# Substitutions in a nanobody against N-acetylglutamate synthase

The target is N-acetylglutamate synthase from Actinomycetes.

Target sequence: MIDYDGRSFRNTGYPAGEDAPVGHYRQDGDLLWADFDGGPVRRGSLNGRVEPDGNLEFAYTMVLADGEVVAGRCWSTPEFLDDGRIRLNERWERYGAHADSGESALEEVRT

Starting nanobody, numbered sequentially along the chain: DVQLQASGGGSVQAGGSLRLSCVASQNLPISYSVGWYRQVPGSQRERVALIAGPLTFYAGSVEGRFTISRDNAKNSIYLQMNNLKPEDSAVYYCRALGKNDYWGQGTQVTVSS

Backbone model:
């Protein structure tokens, strides 16, 4: 089981050195939670679980810089990089009037 | 390898509209983020708009006036620019970022008062 506690993850769709969403992950057993902000995200939170193989499943909410309130779900698959950092390959869904789905990736950063 | 071709720039009076297009030469994986940047001589390149996964970013100076969109079936990225101002004059570059980092050649936008 992968330990995500105290690790931070940055959205890789934002170029290095640019303001980007960053999440600060916490874990207790199979329980996962995080807060995130940056880029277009004024404030976000997620809650979910860590599967035995290190896969994540969580629900998220966020308030965007334009004031929109968004909720959705995400499924993450971990990949270890050559330097020992984790990359999270994500499939996400957004609920509500602007429902959508897609893929994204995060990479571990040191804060 | 992927090449990005930007077009749609030109001259327009303040208050006008332009639509920029950027076509990729091959399939661009949906996991790539796509965006538009702009630069005036003597300044650093500014991030104008970016689609990255579920999130869309706009620079504060263009929010509410510009709209980025992506059509994966056409390998194309668009920037709809409404209510243009003289300070929007710049060379606009499309960018696609994933495993590789691709830039378009730029297209000039000139807004006269």

Every structure and every effect on binding here comes from a computational assessment of the interface, not from a measurement.

## L50H/A52G/G53E/F57L

In the binder's CDR2, L50, A52 and F57 surround target Y14, while G53 grazes target W92, E103 and S104. Does L50H/A52G/G53E/F57L enhance affinity over the starting nanobody, our parent sequence?

Prediction: No, affinity is diminished, and the variant has no reliable pose. It may lose packing around Y14 or bring glutamate too near the acidic E103.

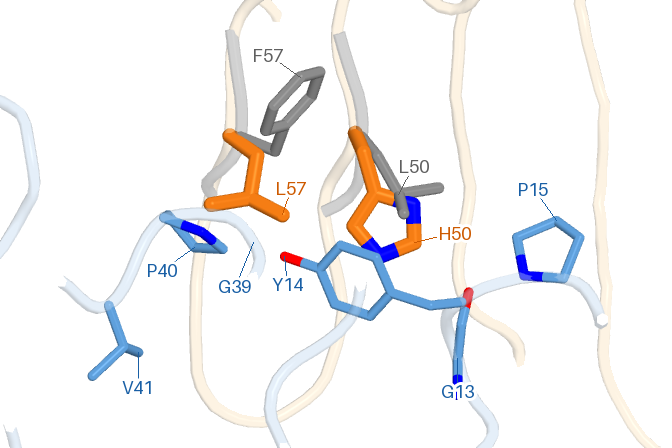
F57L and L50H, laid onto the parent's pose near target Y14 and P40, with old side chains gray, new ones orange and target residues blue. In every panel, a dashed line is a polar contact in that particular model; the discussion ignores those that don't recur across predictions.

## L97V

Binder L97, in CDR3, rests against target P15. Is binding worse or better with L97V?

Prediction: Worse. The binder cannot be placed with confidence. Valine is shorter and may fail to reach the proline ring.

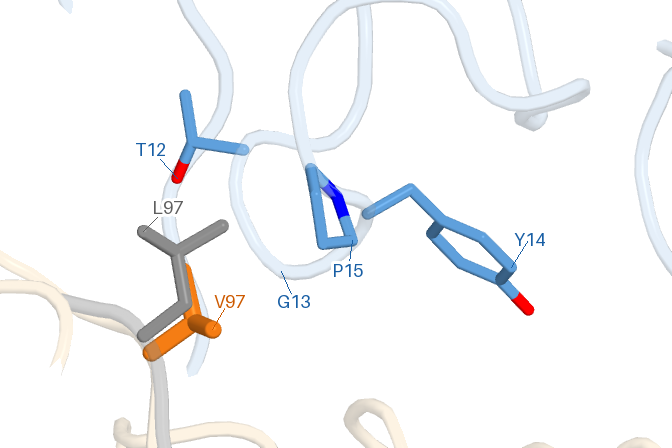
L97V beside target G13, Y14 and P15.

## S33A/L55M/F57V

Binder S33, in CDR1, hydrogen-bonds to the backbone of target G13. In CDR2, L55 lies against target P21, P40, V41 and M62, and F57 against target Y14, G39 and P40. Is S33A/L55M/F57V a gain, a loss or neutral for binding?

Prediction: A loss. No dependable pose emerges. A hydroxyl and an aromatic ring disappear together, but no single substitution can be blamed.

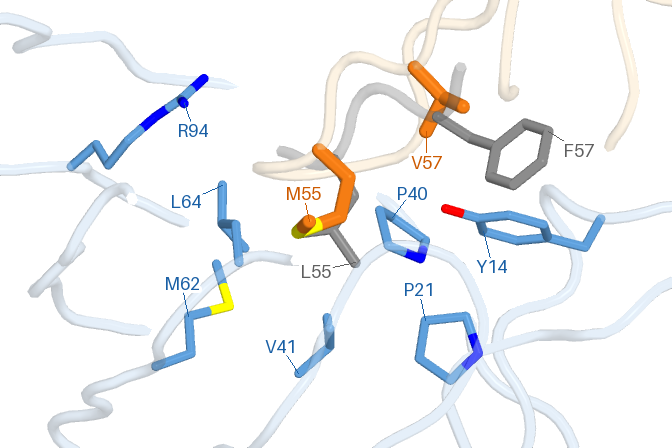
L55M and F57V near target Y14, P21, P40 and M62.

## I30L/S33A/F57V

Binder I30, in CDR1, only brushes target E103. Binder S33 bonds to target G13, and binder F57 covers target Y14, G39 and P40. Does I30L/S33A/F57V show enhanced affinity over the parent sequence?

Prediction: Yes, enhanced, and this variant becomes the parent sequence. Binder L30, A33 and V57 pack against target E103, G13 and P40 respectively, although framework Y37 and R47 each lose a hydrogen bond. S33A/F57V also appears in the preceding variant, so the difference presumably lies in adding L30, retaining L55, or both.

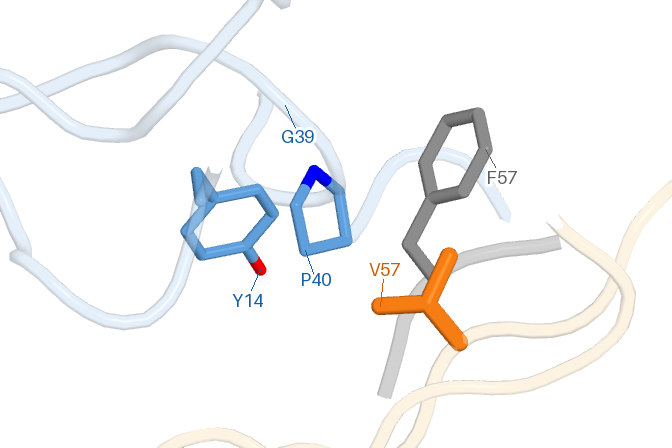
F57V beside target Y14, G39 and P40.

## L55M/R95L/L97R/K99D

Binder L55 now touches target M62 and L64. In CDR3, R95 and L97 meet target P15, while K99 forms a salt bridge with target E79 and lies against target R87. Is binding worse or better with L55M/R95L/L97R/K99D?

Prediction: Better, and all four substitutions join the parent sequence. Binder M55 spreads across target P21, P40, V41, M62 and L64, while binder L95 just skims P15. Binder R97 hydrogen-bonds to the backbone of target T12 and Y14, and binder D99 forms a salt bridge with R87.

Flexible methionine plausibly suits the nonpolar patch, arginine the backbone carbonyls, and aspartate the positive charge. None is tested alone here, and L55M earlier belongs to a losing combination, so context may matter.

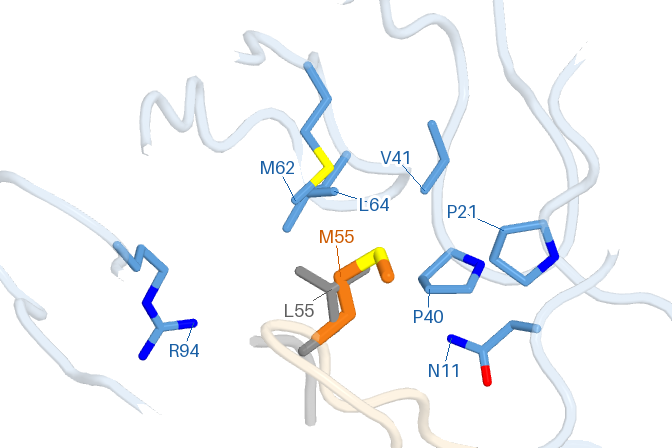
L55M among target P21, P40, V41, M62 and L64.

## A33S/P54F/V57M/R97L

Binder A33 touches target G13, binder P54 sits on target W92, and binder V57 meets target Y14 and P40. Binder R97 bonds to the target backbone. Is A33S/P54F/V57M/R97L a gain, a loss or neutral?

Prediction: A large loss, with no trustworthy pose. Removing the arginine's hydrogen bonds is one possible cause, and crowding by the larger CDR2 side chains is another.

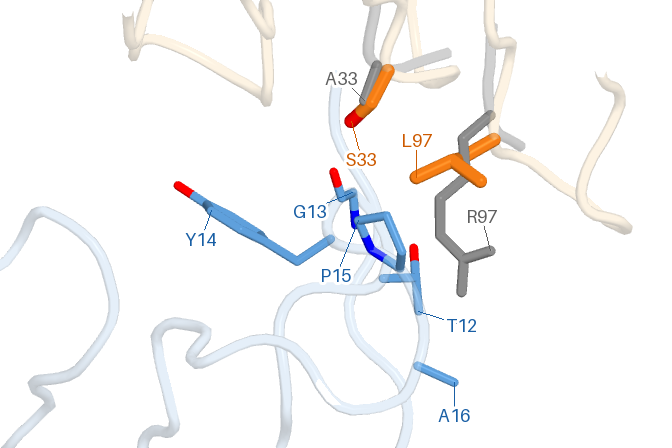
R97L and A33S along the target loop from T12 to A16.

## R97L

Binder R97 lies along target G13, Y14 and P15 and bonds to that loop's backbone. Does R97L alone enhance affinity?

Prediction: No, it is greatly diminished, and the pose becomes uncertain. Leucine's side chain cannot donate hydrogen bonds, which likely explains the drop. Leucine serves here in the starting nanobody, so the binder seems to have come to depend on R97 as other positions changed.

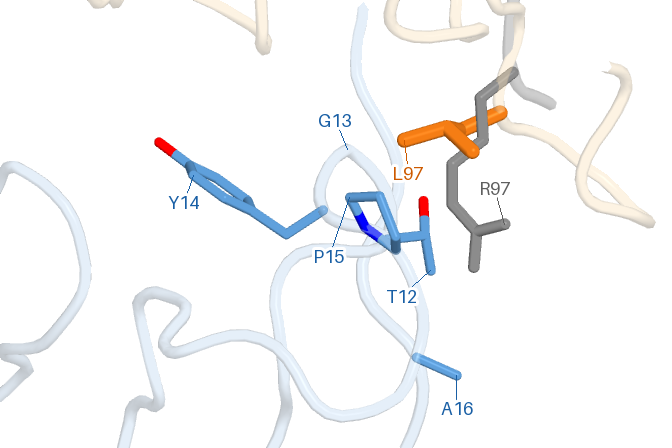
R97L beside target T12, G13, Y14 and P15.

## L30I/S31L/D99Y

In CDR1, L30 and S31 both touch target E103, while binder D99 pairs with target R87. Is binding worse or better with L30I/S31L/D99Y?

Prediction: Worse. Binder I30 meets target G102, and binder L31 meets target S104 and A105. Binder Y99 still touches R87 but offers no negative charge. The new packing probably fails to repay the lost salt bridge and E103 contacts.

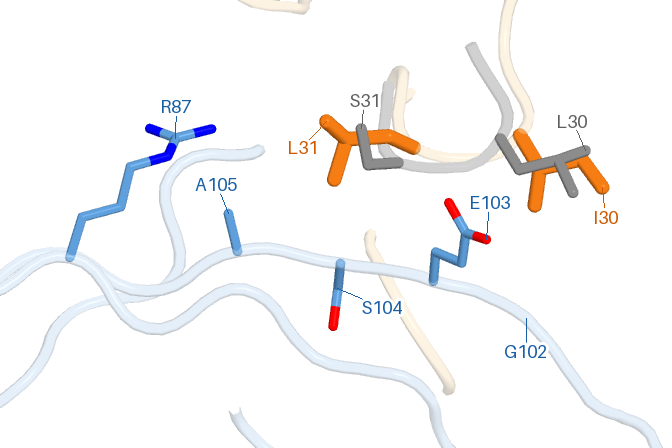
S31L and L30I near target G102, E103, S104 and A105.

## G53K/M55L/D99Y

Binder G53 lightly contacts target W92, E103 and S104. Binder M55 covers the patch around target M62, and binder D99 pairs with target R87. Is G53K/M55L/D99Y a gain, a loss or neutral?

Prediction: A large loss, without a settled pose. Tyrosine cannot keep the salt bridge. Variants with either charge at binder position 53 also fare poorly, which hints at limited room, although neither substitution is isolated.

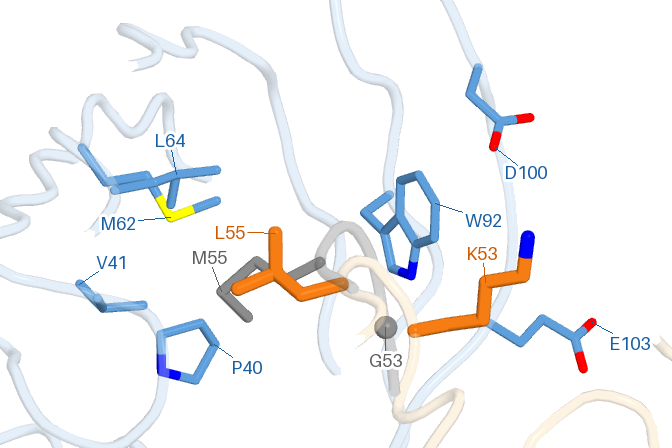
M55L and G53K near target P40, M62, W92 and E103.

## L50Y/P54F/R97W

Binder L50 touches target Y14, binder P54 rests on target W92, and binder R97 bonds to target T12 and Y14. Does L50Y/P54F/R97W show enhanced affinity?

Prediction: No, it is comparable, so the parent sequence stays. In a shifted pose, binder Y50 hydrogen-bonds to Y14, and binder F54 reaches target F36, M62 and W92. Binder W97 keeps the loop packing without arginine's hydrogen bonds, while the backbone of binder S31 gains bonds to target N11 and T12. These additions may offset the losses.

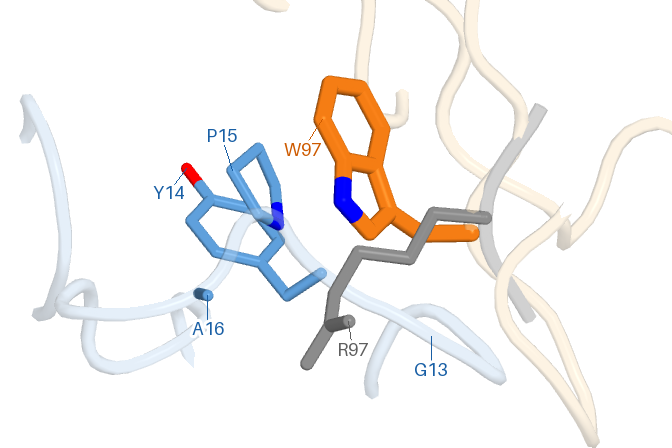
R97W beside target G13, Y14 and P15, with the parent laid onto the new pose.

## L30Y/S31N/P54V

Binder L30 and S31 contact target E103. Binder P54 packs against target W92, and its backbone bonds to target R94. Is binding worse or better with L30Y/S31N/P54V?

Prediction: Far worse, with no convincing placement despite the retained R97. Proline may hold CDR2 in a useful shape, or the larger CDR1 residues may fit badly.

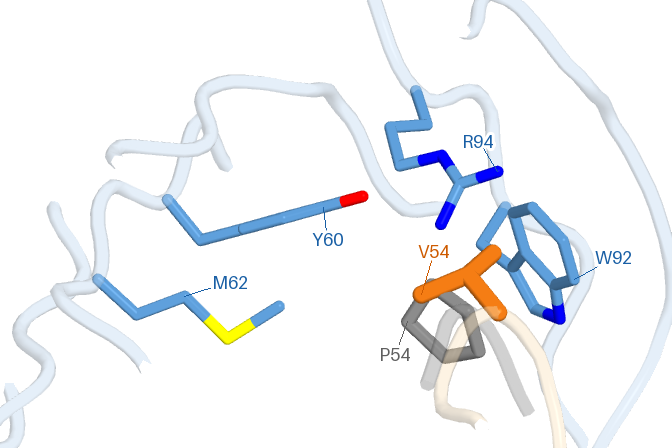
P54V, laid onto the parent's pose near target Y60, M62, W92 and R94.

## L30I/S31G/R97N

Binder L30 and S31 lie against target E103, and binder R97 follows the target's T12 to P15 loop. Is L30I/S31G/R97N a gain, a loss or neutral?

Prediction: A large loss, and the contacts cannot be read reliably. Asparagine can donate hydrogen bonds but probably lacks arginine's reach, and glycine may loosen CDR1.

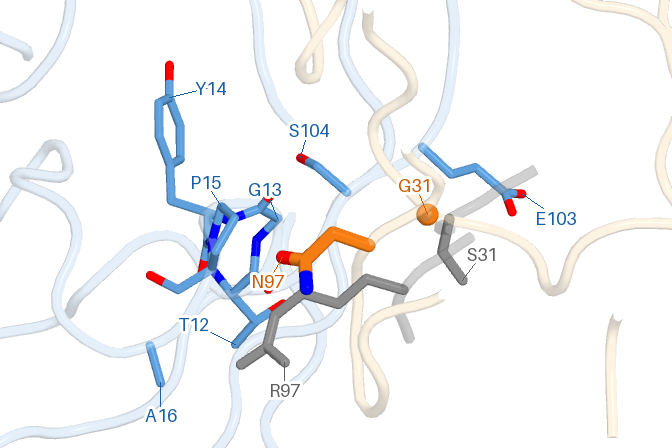
R97N and S31G with target T12, Y14, P15 and E103.

## L95R/R97V/D99K

In CDR3, L95 grazes target P15, R97 bonds to the neighboring target backbone, and D99 pairs with target R87. Does L95R/R97V/D99K enhance affinity?

Prediction: No, it is greatly diminished, and no clear pose remains. Restoring the original R95 and K99 does not make up for valine at 97. The likely costs are the lost backbone bonds and a positive charge returned beside R87.

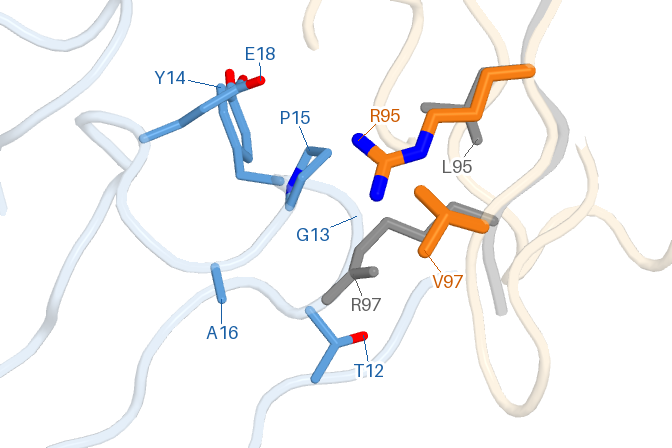
R97V and L95R, laid onto the parent's pose near target Y14, P15 and E18.

## L30F/S31I/P54V/R97L

Binder L30 and S31 meet target E103, binder P54 meets target W92 and R94, and binder R97 holds the loop around target Y14. Is binding worse or better with L30F/S31I/P54V/R97L?

Prediction: Far worse, leaving the binder's position in doubt. R97L alone causes a large predicted drop, so this result says little about its companions.

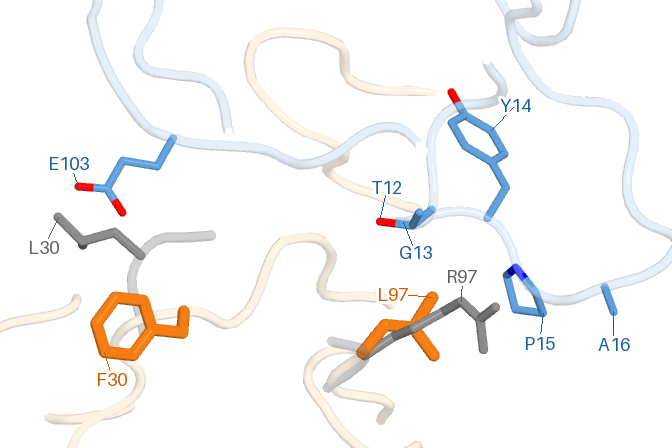
R97L and L30F, laid onto the parent's pose near target Y14, P15 and E103.

## L30F/A33I/T56I/L95M

Binder L30 and A33 pack against target E103 and G13 respectively, while binder T56 and L95 only skim target P40 and P15. Is L30F/A33I/T56I/L95M a gain, a loss or neutral?

Prediction: A large loss, with no credible pose to explain it. Isoleucine may be too bulky where alanine approaches G13, although the other substitutions could contribute.

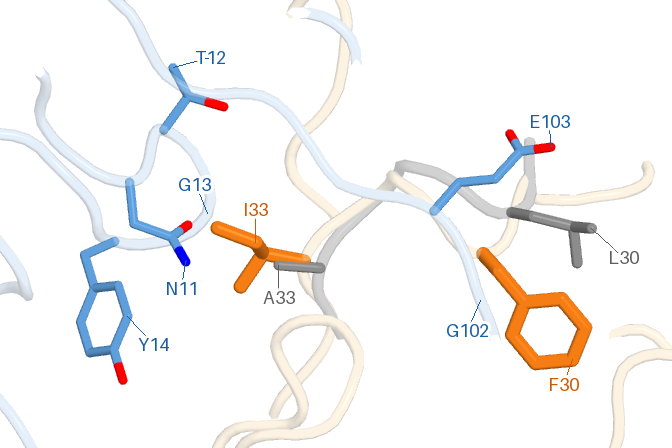
L30F and A33I, laid onto the parent's pose near target G13, Y14 and E103.

## Y58G

Binder Y58, in CDR2, makes no consistent contact with the target. Does Y58G show enhanced affinity over the parent sequence?

Prediction: Yes, greatly enhanced, and the substitution is kept. G58 itself merely brushes target H98. Elsewhere, the backbone of binder A52 gains a hydrogen bond to target N11, and binder P54 gains packing against target Y60 and M62. Binder S31, M55 and V57 give up contact with target E103, L64 and Y14 respectively.

The gain belongs to this single substitution, yet glycine's own contact does not explain it. Removing the ring or freeing the backbone probably lets CDR2 settle differently.

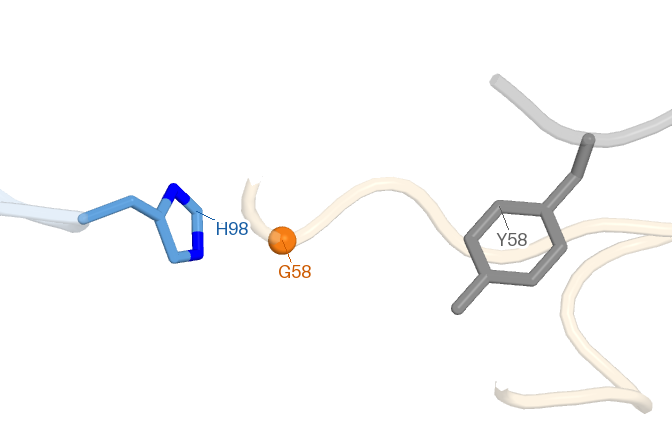
Y58G near target H98, with the parent laid onto the new pose.

## What this target wants from a binder

The best design carries I30L/S33A/L55M/F57V/Y58G/R95L/L97R/K99D. It has a confidently modelled interface and is predicted to bind far better than the starting nanobody.

Final sequence: DVQLQASGGGSVQAGGSLRLSCVASQNLPLSYAVGWYRQVPGSQRERVALIAGPMTVGAGSVEGRFTISRDNAKNSIYLQMNNLKPEDSAVYYCLARGDNDYWGQGTQVTVSS

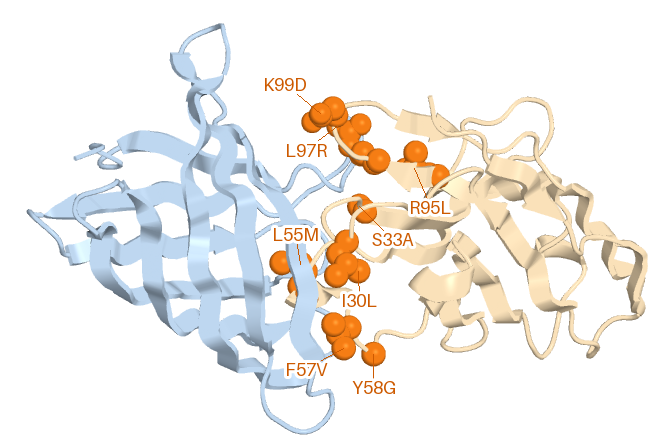
The final complex, with the target pale blue, the binder pale orange and side chains that differ from the start as orange spheres.

The predictions favor a binder that grips the target loop from T12 to E18. Arginine at binder position 97 supplies reach and hydrogen bonds to the backbone, while small A33 and A52 sit against target G13. Binder L50 covers target Y14. Framework Y37 and R47 engage target E18, although neither is varied.

On the target's strands, the predictions favor a CDR2 with glycine at 53 and 58. Binder P54 then packs against target Y60, M62 and W92, and binder V57 lies against target W92, R94, H98 and D100, with both backbones bonding to R94. Flexible, nonpolar M55 covers the patch around target P40 and V41. Leucine at binder position 30 meets target E103, and aspartate at 99 complements target R87.

The predictions disfavor shorter side chains at binder position 97. Less certainly, because the evidence comes from combined substitutions, they disfavor charge at 53, valine at 54, aromatic rings at 30, bulk at 33 and loss of the acid at 99. Single substitutions give the firmest support to R97 and G58.